# Exploring a nanobody interface with a phosphopantetheine-binding protein

The target was a phosphopantetheine-binding protein from Aphanothecaceae, or possibly one domain of it.

Target sequence: MSPLNTKLTAQEIQQWLVDYVAKKLKKDPREISIKTPLSHYGIDSFAELAMIERLETWLNMEIDPTISYDFPTIQQLSNKLAKDLAEIVYF

Starting nanobody: EVQLVESGGGLVQAGGSLRLSCAASGSVSSTAKTGWYRQAPGKQRVVVASINFLGLTKYSNSVKGRFTISRDNAKNTVYLQMNSLKPEDTAVYYCWLLDPPDTDYWGQGTQVTVSS

Co-folded model of the target and the binder:
Amino acid sequence: MSPLNTKLTAQEIQQWLVDYVAKKLKKDPREISIKTPLSHYGIDSFAELAMIERLETWLNMEIDPTISYDFPTIQQLSNKLAKDLAEIVYF
Amino acid sequence: EVQLVESGGGLVQAGGSLRLSCAASGSVSSTAKTGWYRQAPGKQRVVVASINFLGLTKYSNSVKGRFTISRDNAKNTVYLQMNSLKPEDTAVYYCWLLDPPDTDYWGQGTQVTVSS
């Protein structure tokens, strides 16, 4: 099994989050900043939980539903999840 | 648009093997996740196995060690190798594809019947 490329995986998760938020807000994905906290886009906690559930399904991993408290931007969240996935694959 | 076509179901004696195939056509994302669900008579549809874009697999406890999911990306085809089949594996098996971020596609289902 090849080592997981954490940067490429983070980029794929980042794109997923951009596309998801853009679709939820009915915006072009190019309008979504990866450095802006998700709360700034008006995504409430219920919508955030639904997003996390779909992300768990796609990634085959469990995600703490409060993860955005510590990693509130798309960039921070995607980097965190890519690191977590790398630990799962290696261990 | 994605279309999924399952094949490989049938009648088999307990202890036997079957291999299911699901061919995906249309605009399939390179990061799509694919898998298999099954629905036994009178029961809810439940996950059997899945494989994500990283090649990470997940299996229900009831099939671990007996079933193997695999994917051939060149053919846009996912497989379920089912060994050591038991009567309780009798169900309609559905191919499933999650096109990111949040679009699900389902196949028509293929019947698997395991006789004792």

All structures and outcomes here were predicted by computer, and none was measured in an experiment.

## Trial 1: I51L/P101S

Against the starting design, the first reference, I51L/P101S gave a large predicted loss. In the binder's CDR3 loop, Pro101 had rested against the target's Trp16, Asp19 and Tyr20, its backbone hydrogen-bonded to Trp16. Ile51, in CDR2, had made no consistent contact. The variant could not be placed reliably, perhaps because serine lacks proline's rigid, nonpolar ring.

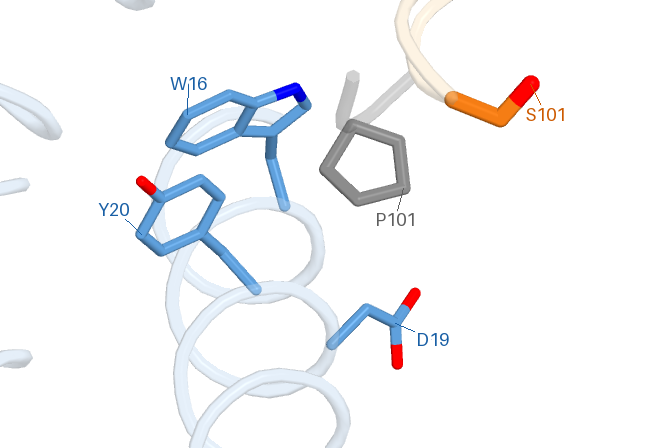
P101S beside Trp16, Asp19 and Tyr20, with the old side chain gray, the new one orange and target residues blue. Each close-up shows one of several predicted models, with close polar atoms joined by dashes; a bond that most other predictions lack is treated as absent in the text.

## Trial 2: T57I/D99Q

T57I/D99Q was predicted to be beneficial and became the reference. Binder position 57, in CDR2, only grazed the target's Asn60 before and after, while position 99, in CDR3, had no lasting contact either way. The binder's Pro100 newly met the target's Trp58, so CDR3 may have settled differently, but the substituted residues' own contacts did not explain the gain.

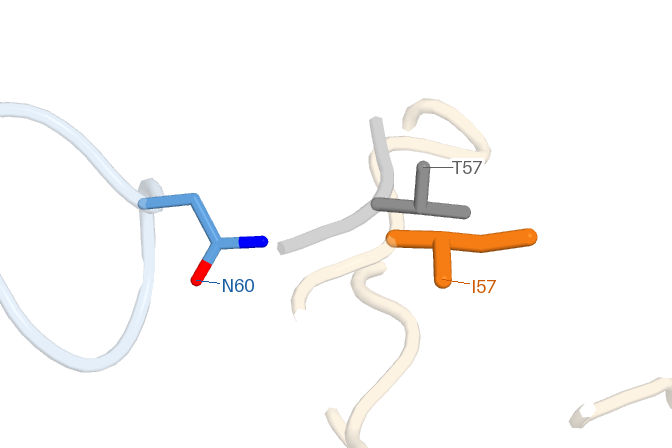
T57I beside the target's Asn60.

## Trial 3: A32S/K33P

The CDR1 pair A32S/K33P brought a predicted gain and was carried forward as the reference. Lys33 had lain against the target's Thr57 and Trp58, hydrogen-bonding to Asn60 and the Thr57 backbone. Pro33 kept only the Trp58 contact, and position 32 still had no steady partner.

Elsewhere, binder Ser50 gained hydrogen bonds to target Asn60, and binder Asn52 packed against target Leu59, although the binder's Phe53 and Leu54 lost touch with the target's Glu12 and Leu4, respectively. Removing the long lysine may have freed Asn60 for CDR2, but neither substitution was tested alone.

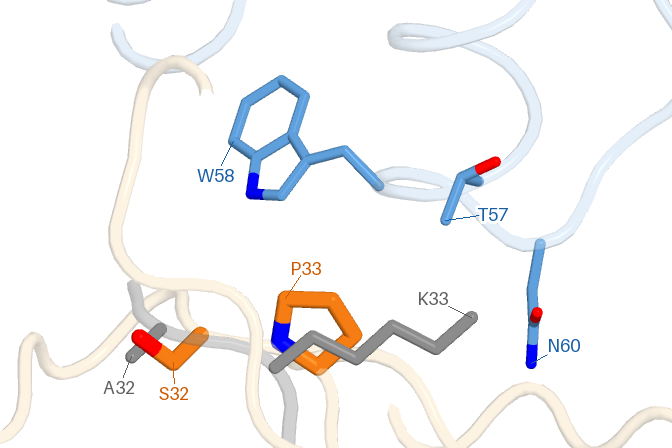
A32S/K33P with the target's Thr57, Trp58 and Asn60.

## Trial 4: P33N/T103P

With P33N/T103P, the nanobody was far less likely to bind, by the model. Pro33 had leaned on the target's Trp58, while Thr103 in CDR3 had just brushed the target's Lys23. No dependable complex emerged. Asparagine's polar amide may suit the tryptophan ring poorly, or the new proline may have distorted CDR3.

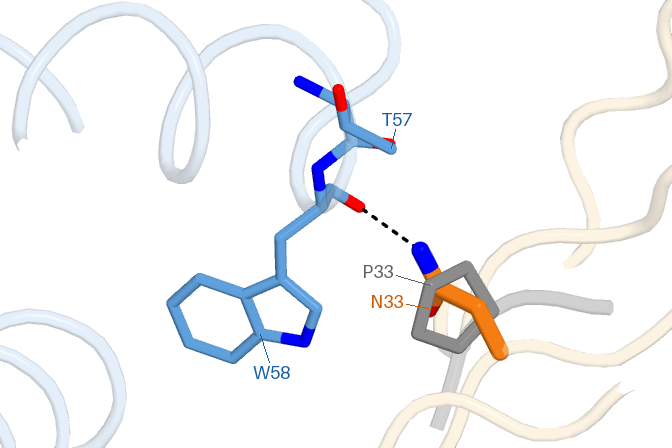
P33N near the target's Thr57 and Trp58.

## Trial 5: L54Q/D104N

L54Q/D104N was predicted to be strongly deleterious. Leu54 in CDR2 had nestled among the target's Met1, Leu85 and Val89, and Asp104 in CDR3 had formed a salt bridge with the target's Arg54. One substitution made a hydrophobic contact polar and the other removed a charge, so either could explain why the binding geometry became uncertain.

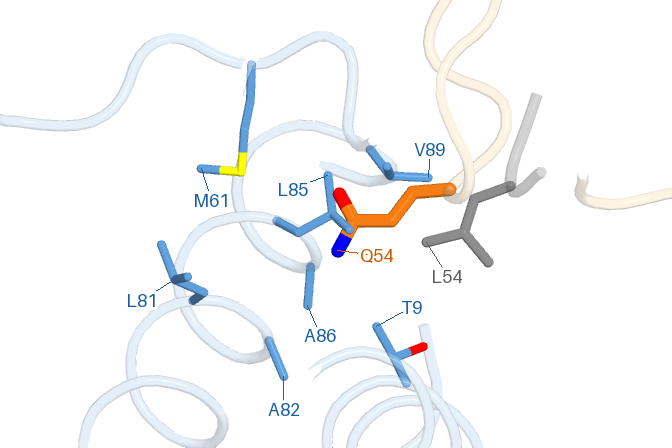
L54Q laid onto the reference pose, near target residues including Leu85 and Val89.

## Trial 6: F53L/L98F

A large predicted loss followed F53L/L98F. Phe53 in CDR2 had touched the target's Trp58, and Leu98 in CDR3 the target's Thr57. Both positions stayed hydrophobic, yet the model found no convincing arrangement. Shape may have mattered, since leucine lacks a flat aromatic face and phenylalanine needs more room.

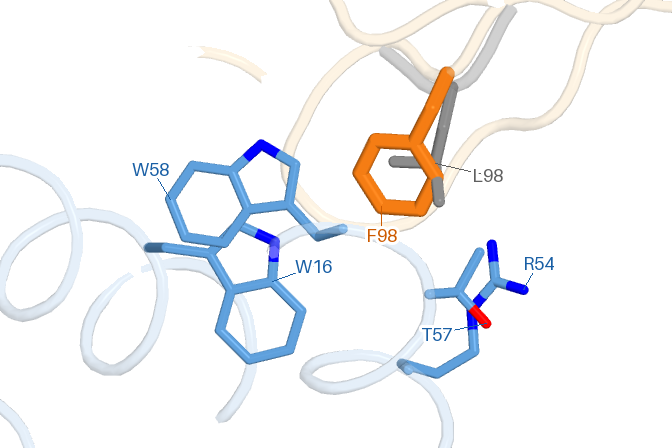
L98F with the target's Trp16, Arg54, Thr57 and Trp58.

## Trial 7: N52Q/P101S

N52Q/P101S made binding much less likely, by the model. Asn52 in CDR2 had hydrogen-bonded to the target's Leu59 backbone and packed against Leu59 and Asn60. The longer glutamine might overshoot that bond, while serine again removed the proline ring from the target's Trp16 and Tyr20. The variant's placement was too uncertain to show new contacts.

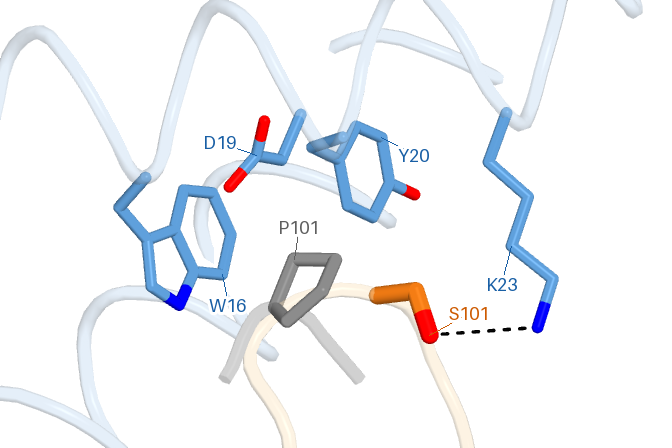
P101S with the target's Trp16, Asp19, Tyr20 and Lys23.

## Trial 8: I57Y/P101V

For I57Y/P101V, the predicted loss was large, and no trustworthy pose remained. The binder's Ile57 had only skimmed the target's Asn60, whereas Pro101 had fitted against the target helix carrying Trp16 and Tyr20. Valine is nonpolar but cannot constrain a backbone as proline does, which may have mattered, as may the bulky tyrosine.

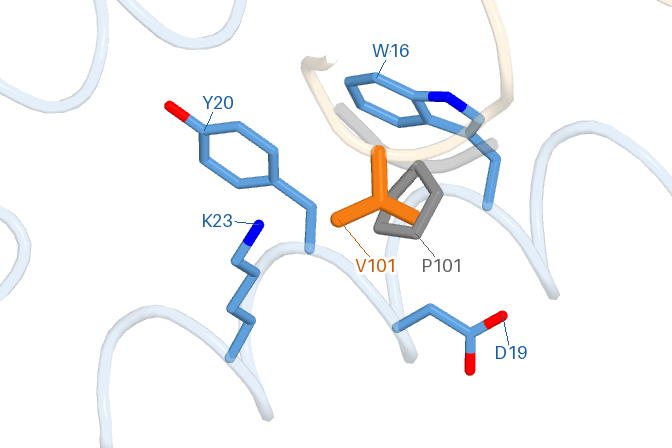
P101V near the target's Trp16, Asp19, Tyr20 and Lys23.

## Trial 9: F53N/P101A

The model rated F53N/P101A as highly deleterious. Asparagine replaced the aromatic ring beside the target's Trp58, and alanine replaced the proline ring beside its Trp16 and Tyr20. Stripping nonpolar surface from both CDR2 and CDR3 plausibly explained why the nanobody had no well-defined position.

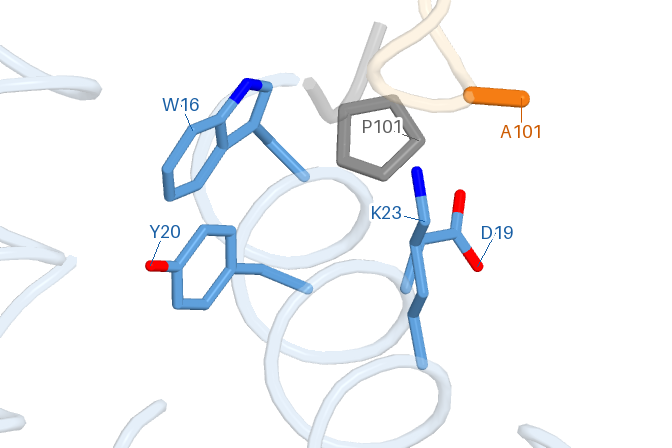
P101A laid onto the reference pose, with the target's Trp16, Asp19, Tyr20 and Lys23.

## Trial 10: P100K/P101F

P100K/P101F, in CDR3, produced a large predicted loss. Lys100 gave up proline's contact with the target's Trp58. Phe101 still covered the target's Trp16, Asp19 and Tyr20 and reached Lys23, but its backbone hydrogen bond moved from Trp16 to Arg54.

Although CDR2 picked up contacts, the binder's Thr31 lost its hold on the target's Glu12 and Trp58. The prolines may have maintained a loop shape that also let CDR1 sit closely.

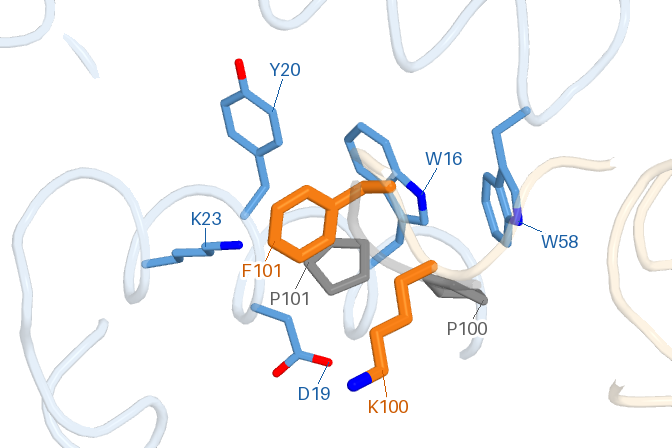
P100K/P101F with the target's Trp16, Asp19, Tyr20, Lys23 and Trp58.

## Trial 11: S50F/I51S

After S50F/I51S in CDR2, the design was far less likely to bind, by the model. Phe50 pressed against the target's Thr57 and Asn60 but lacked serine's hydrogen bonds to Asn60, and Ser51 lost isoleucine's faint touch there. Binder Lys58 reached Asn60, while binder Asn52 stopped packing against target Leu59. Added bulk seemed a poor trade for hydrogen bonds, though Ser51 may also have loosened the loop.

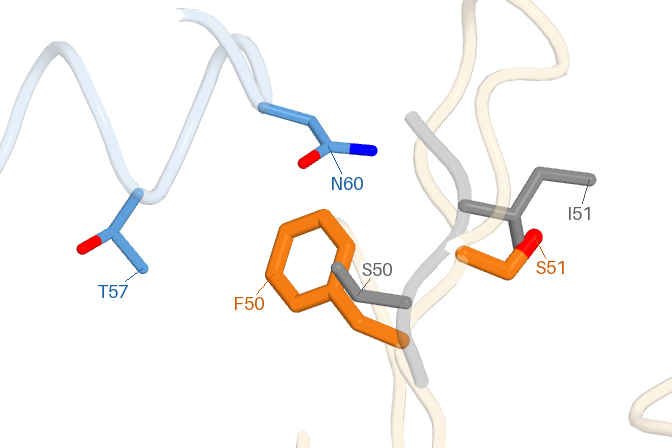
S50F/I51S beside the target's Thr57 and Asn60.

## Trial 12: I51R/D102E

I51R/D102E was predicted to be markedly deleterious. Asp102 in CDR3 had packed against the target's Tyr20 and Arg54, forming a salt bridge with the latter. The longer Glu102 kept Tyr20 and made a backbone hydrogen bond to Arg54, but paired its charge with the target's Lys23 and Lys24. Arg51, like isoleucine, hardly met target Asn60. The choice of salt-bridge partner may have mattered, or arginine may have disturbed the nanobody's own packing.

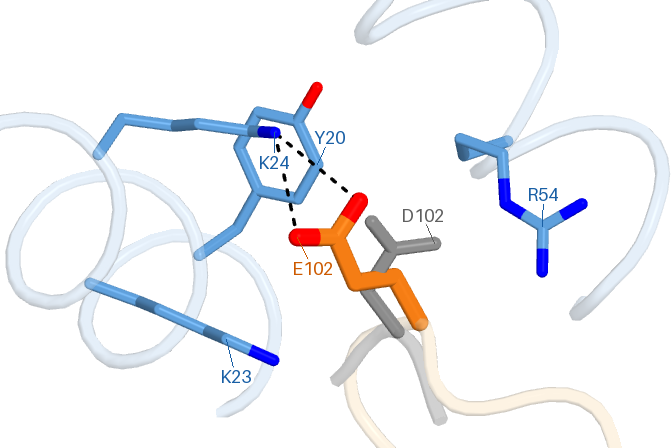
D102E with the target's Tyr20, Lys23, Lys24 and Arg54.

## Trial 13: P33T/F53W

P33T/F53W was predicted to be roughly neutral, leaving the reference unchanged. Thr33 stayed against the target's Trp58 and added a hydrogen bond to its backbone. Trp53 also kept Trp58, while reaching the target's Leu59 and hydrogen-bonding to its Glu12. However, binder Thr31 lost packing with Trp58, as did binder Asn52 with target Leu59 and Asn60, so gains and losses may have cancelled.

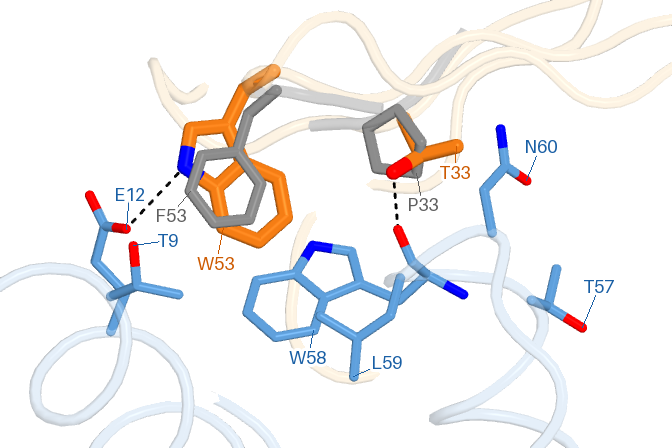
P33T/F53W among target residues including Glu12, Trp58 and Leu59.

## Trial 14: N52S/D102Q

N52S/D102Q led to a large predicted loss, with no reliable bound structure. Serine may be too short to reproduce Asn52's hydrogen bond to the target's Leu59 backbone, and uncharged glutamine cannot replace Asp102's salt bridge to the target's Arg54. Either could have been responsible.

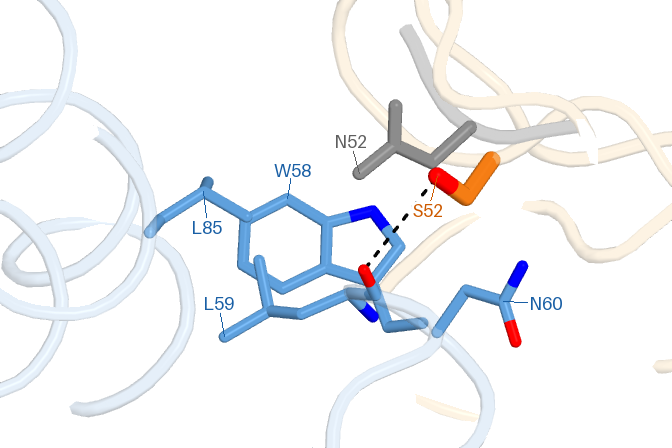
N52S near the target's Trp58, Leu59, Asn60 and Leu85.

## Trial 15: S50D/D102S

By the model, S50D/D102S left the nanobody much less likely to bind. It put a negative charge where Ser50 had hydrogen-bonded to the target's neutral Asn60, and removed one where Asp102 had paired with the target's Arg54. The pose became uncertain, possibly because the charge was now poorly placed.

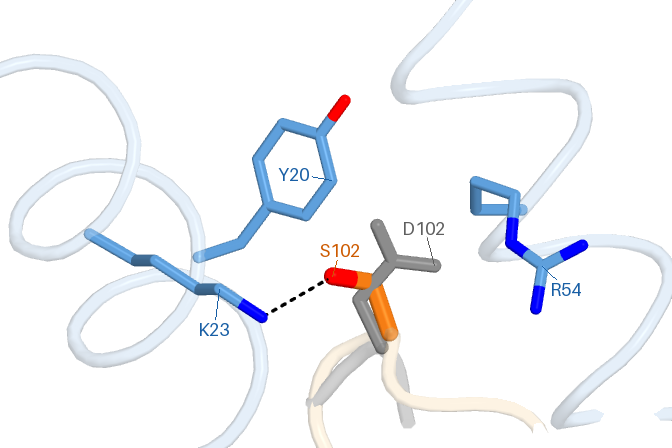
D102S beside the target's Tyr20, Lys23 and Arg54.

## Trial 16: L54M/P101Y

The prediction for L54M/P101Y was strongly deleterious. Flexible methionine replaced the branched leucine at the target's Met1, Leu85 and Val89, and tyrosine replaced the compact proline at its Trp16 and Tyr20. No credible docking remained, suggesting that at least one site depended on shape as well as nonpolar surface.

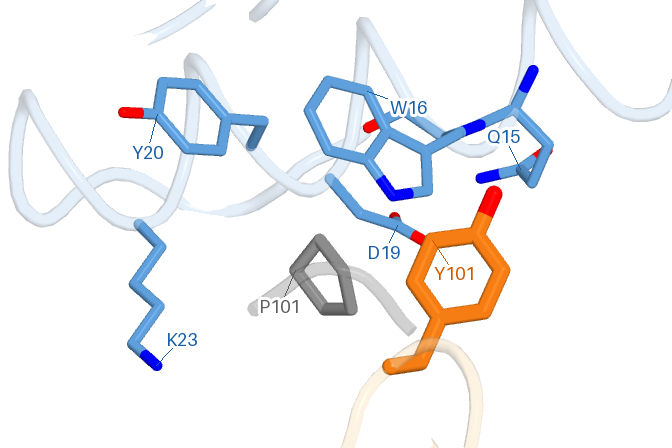
P101Y laid onto the reference pose, near target residues including Trp16, Asp19 and Tyr20.

## Trial 17: I51V/L56K

I51V/L56K, in CDR2, gave a predicted loss. Position 51 remained in marginal contact with the target's Asn60. Lys56 kept leucine's interactions with Asn60 and added a hydrogen bond to its backbone, but exchanged the target's Ile88 for Tyr90. Binder Leu54 also parted from target Leu85, and binder Leu98 from target Thr57. The lost packing may have outweighed the added bond.

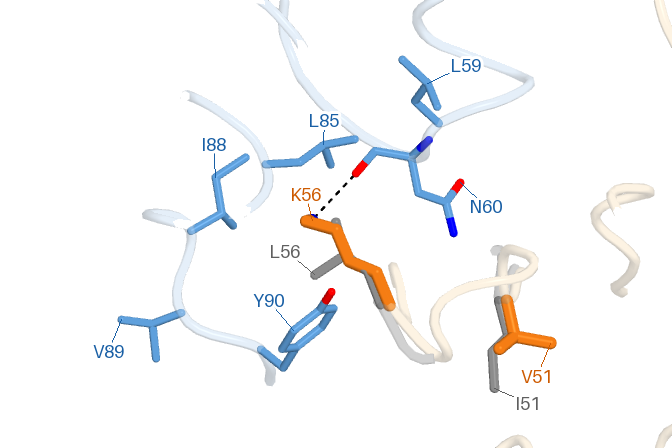
I51V/L56K with target residues including Asn60, Leu85, Ile88 and Tyr90.

## Trial 18: L54F/L56S

L54F/L56S caused a large predicted loss and a different binding pose. The leucines had covered the target's Met1, Leu85, Ile88 and Val89. Now Phe54 lay against the target's Glu56, Asn60, Met61 and Glu62, and Ser56 hydrogen-bonded to Glu62. The leucine pair had probably helped anchor CDR2 on the hydrophobic patch.

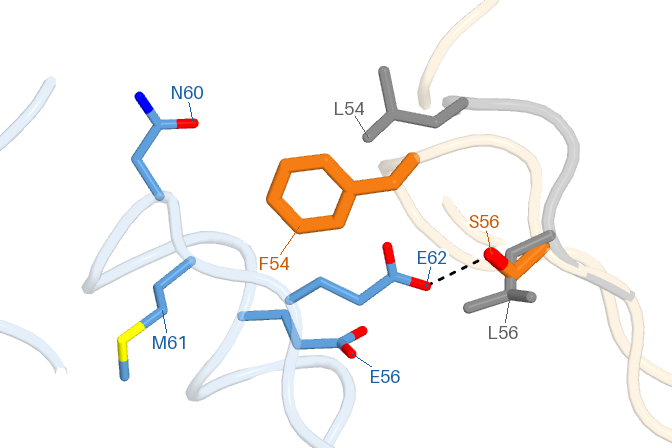
L54F/L56S with the target's Glu56, Asn60, Met61 and Glu62, the old binder laid onto the new pose.

## What this target wants from a binder

The best design was the reference from trial 3, carrying A32S/K33P/T57I/D99Q. It had a confidently modelled interface and a large predicted gain over the start.

Final nanobody: EVQLVESGGGLVQAGGSLRLSCAASGSVSSTSPTGWYRQAPGKQRVVVASINFLGLIKYSNSVKGRFTISRDNAKNTVYLQMNSLKPEDTAVYYCWLLQPPDTDYWGQGTQVTVSS

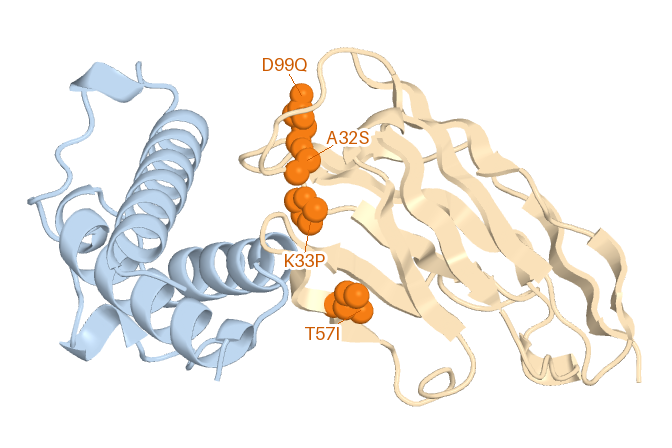
The final complex, with the target pale blue, the binder pale orange and side chains that differ from the start as orange spheres.

The predictions favored a binder that surrounded the target's Trp58 with Thr31, Pro33, Phe53 and Pro100, with threonine at 33 and tryptophan at 53 tolerated together. Nearby, the binder's Trp96 and Leu98 covered target Thr57, while its small, polar Ser50 and Asn52 hydrogen-bonded to target Asn60 and the Leu59 backbone.

In CDR2, the model preferred leucines at 54 and 56 against the target's Met1, Leu85, Ile88 and Val89. In CDR3, it preferred a compact, rigid Pro101 against the target's Trp16, Asp19 and Tyr20, and short acidic side chains at 102 and 104 for the target's Arg54.

Because substitutions came in pairs, these individual preferences remain inferences. Overall, the predictions favored keeping Pro101 and both aspartates, and avoiding bulk or negative charge at binder position 50, a change of length at 52, and polar side chains at 54 and 56.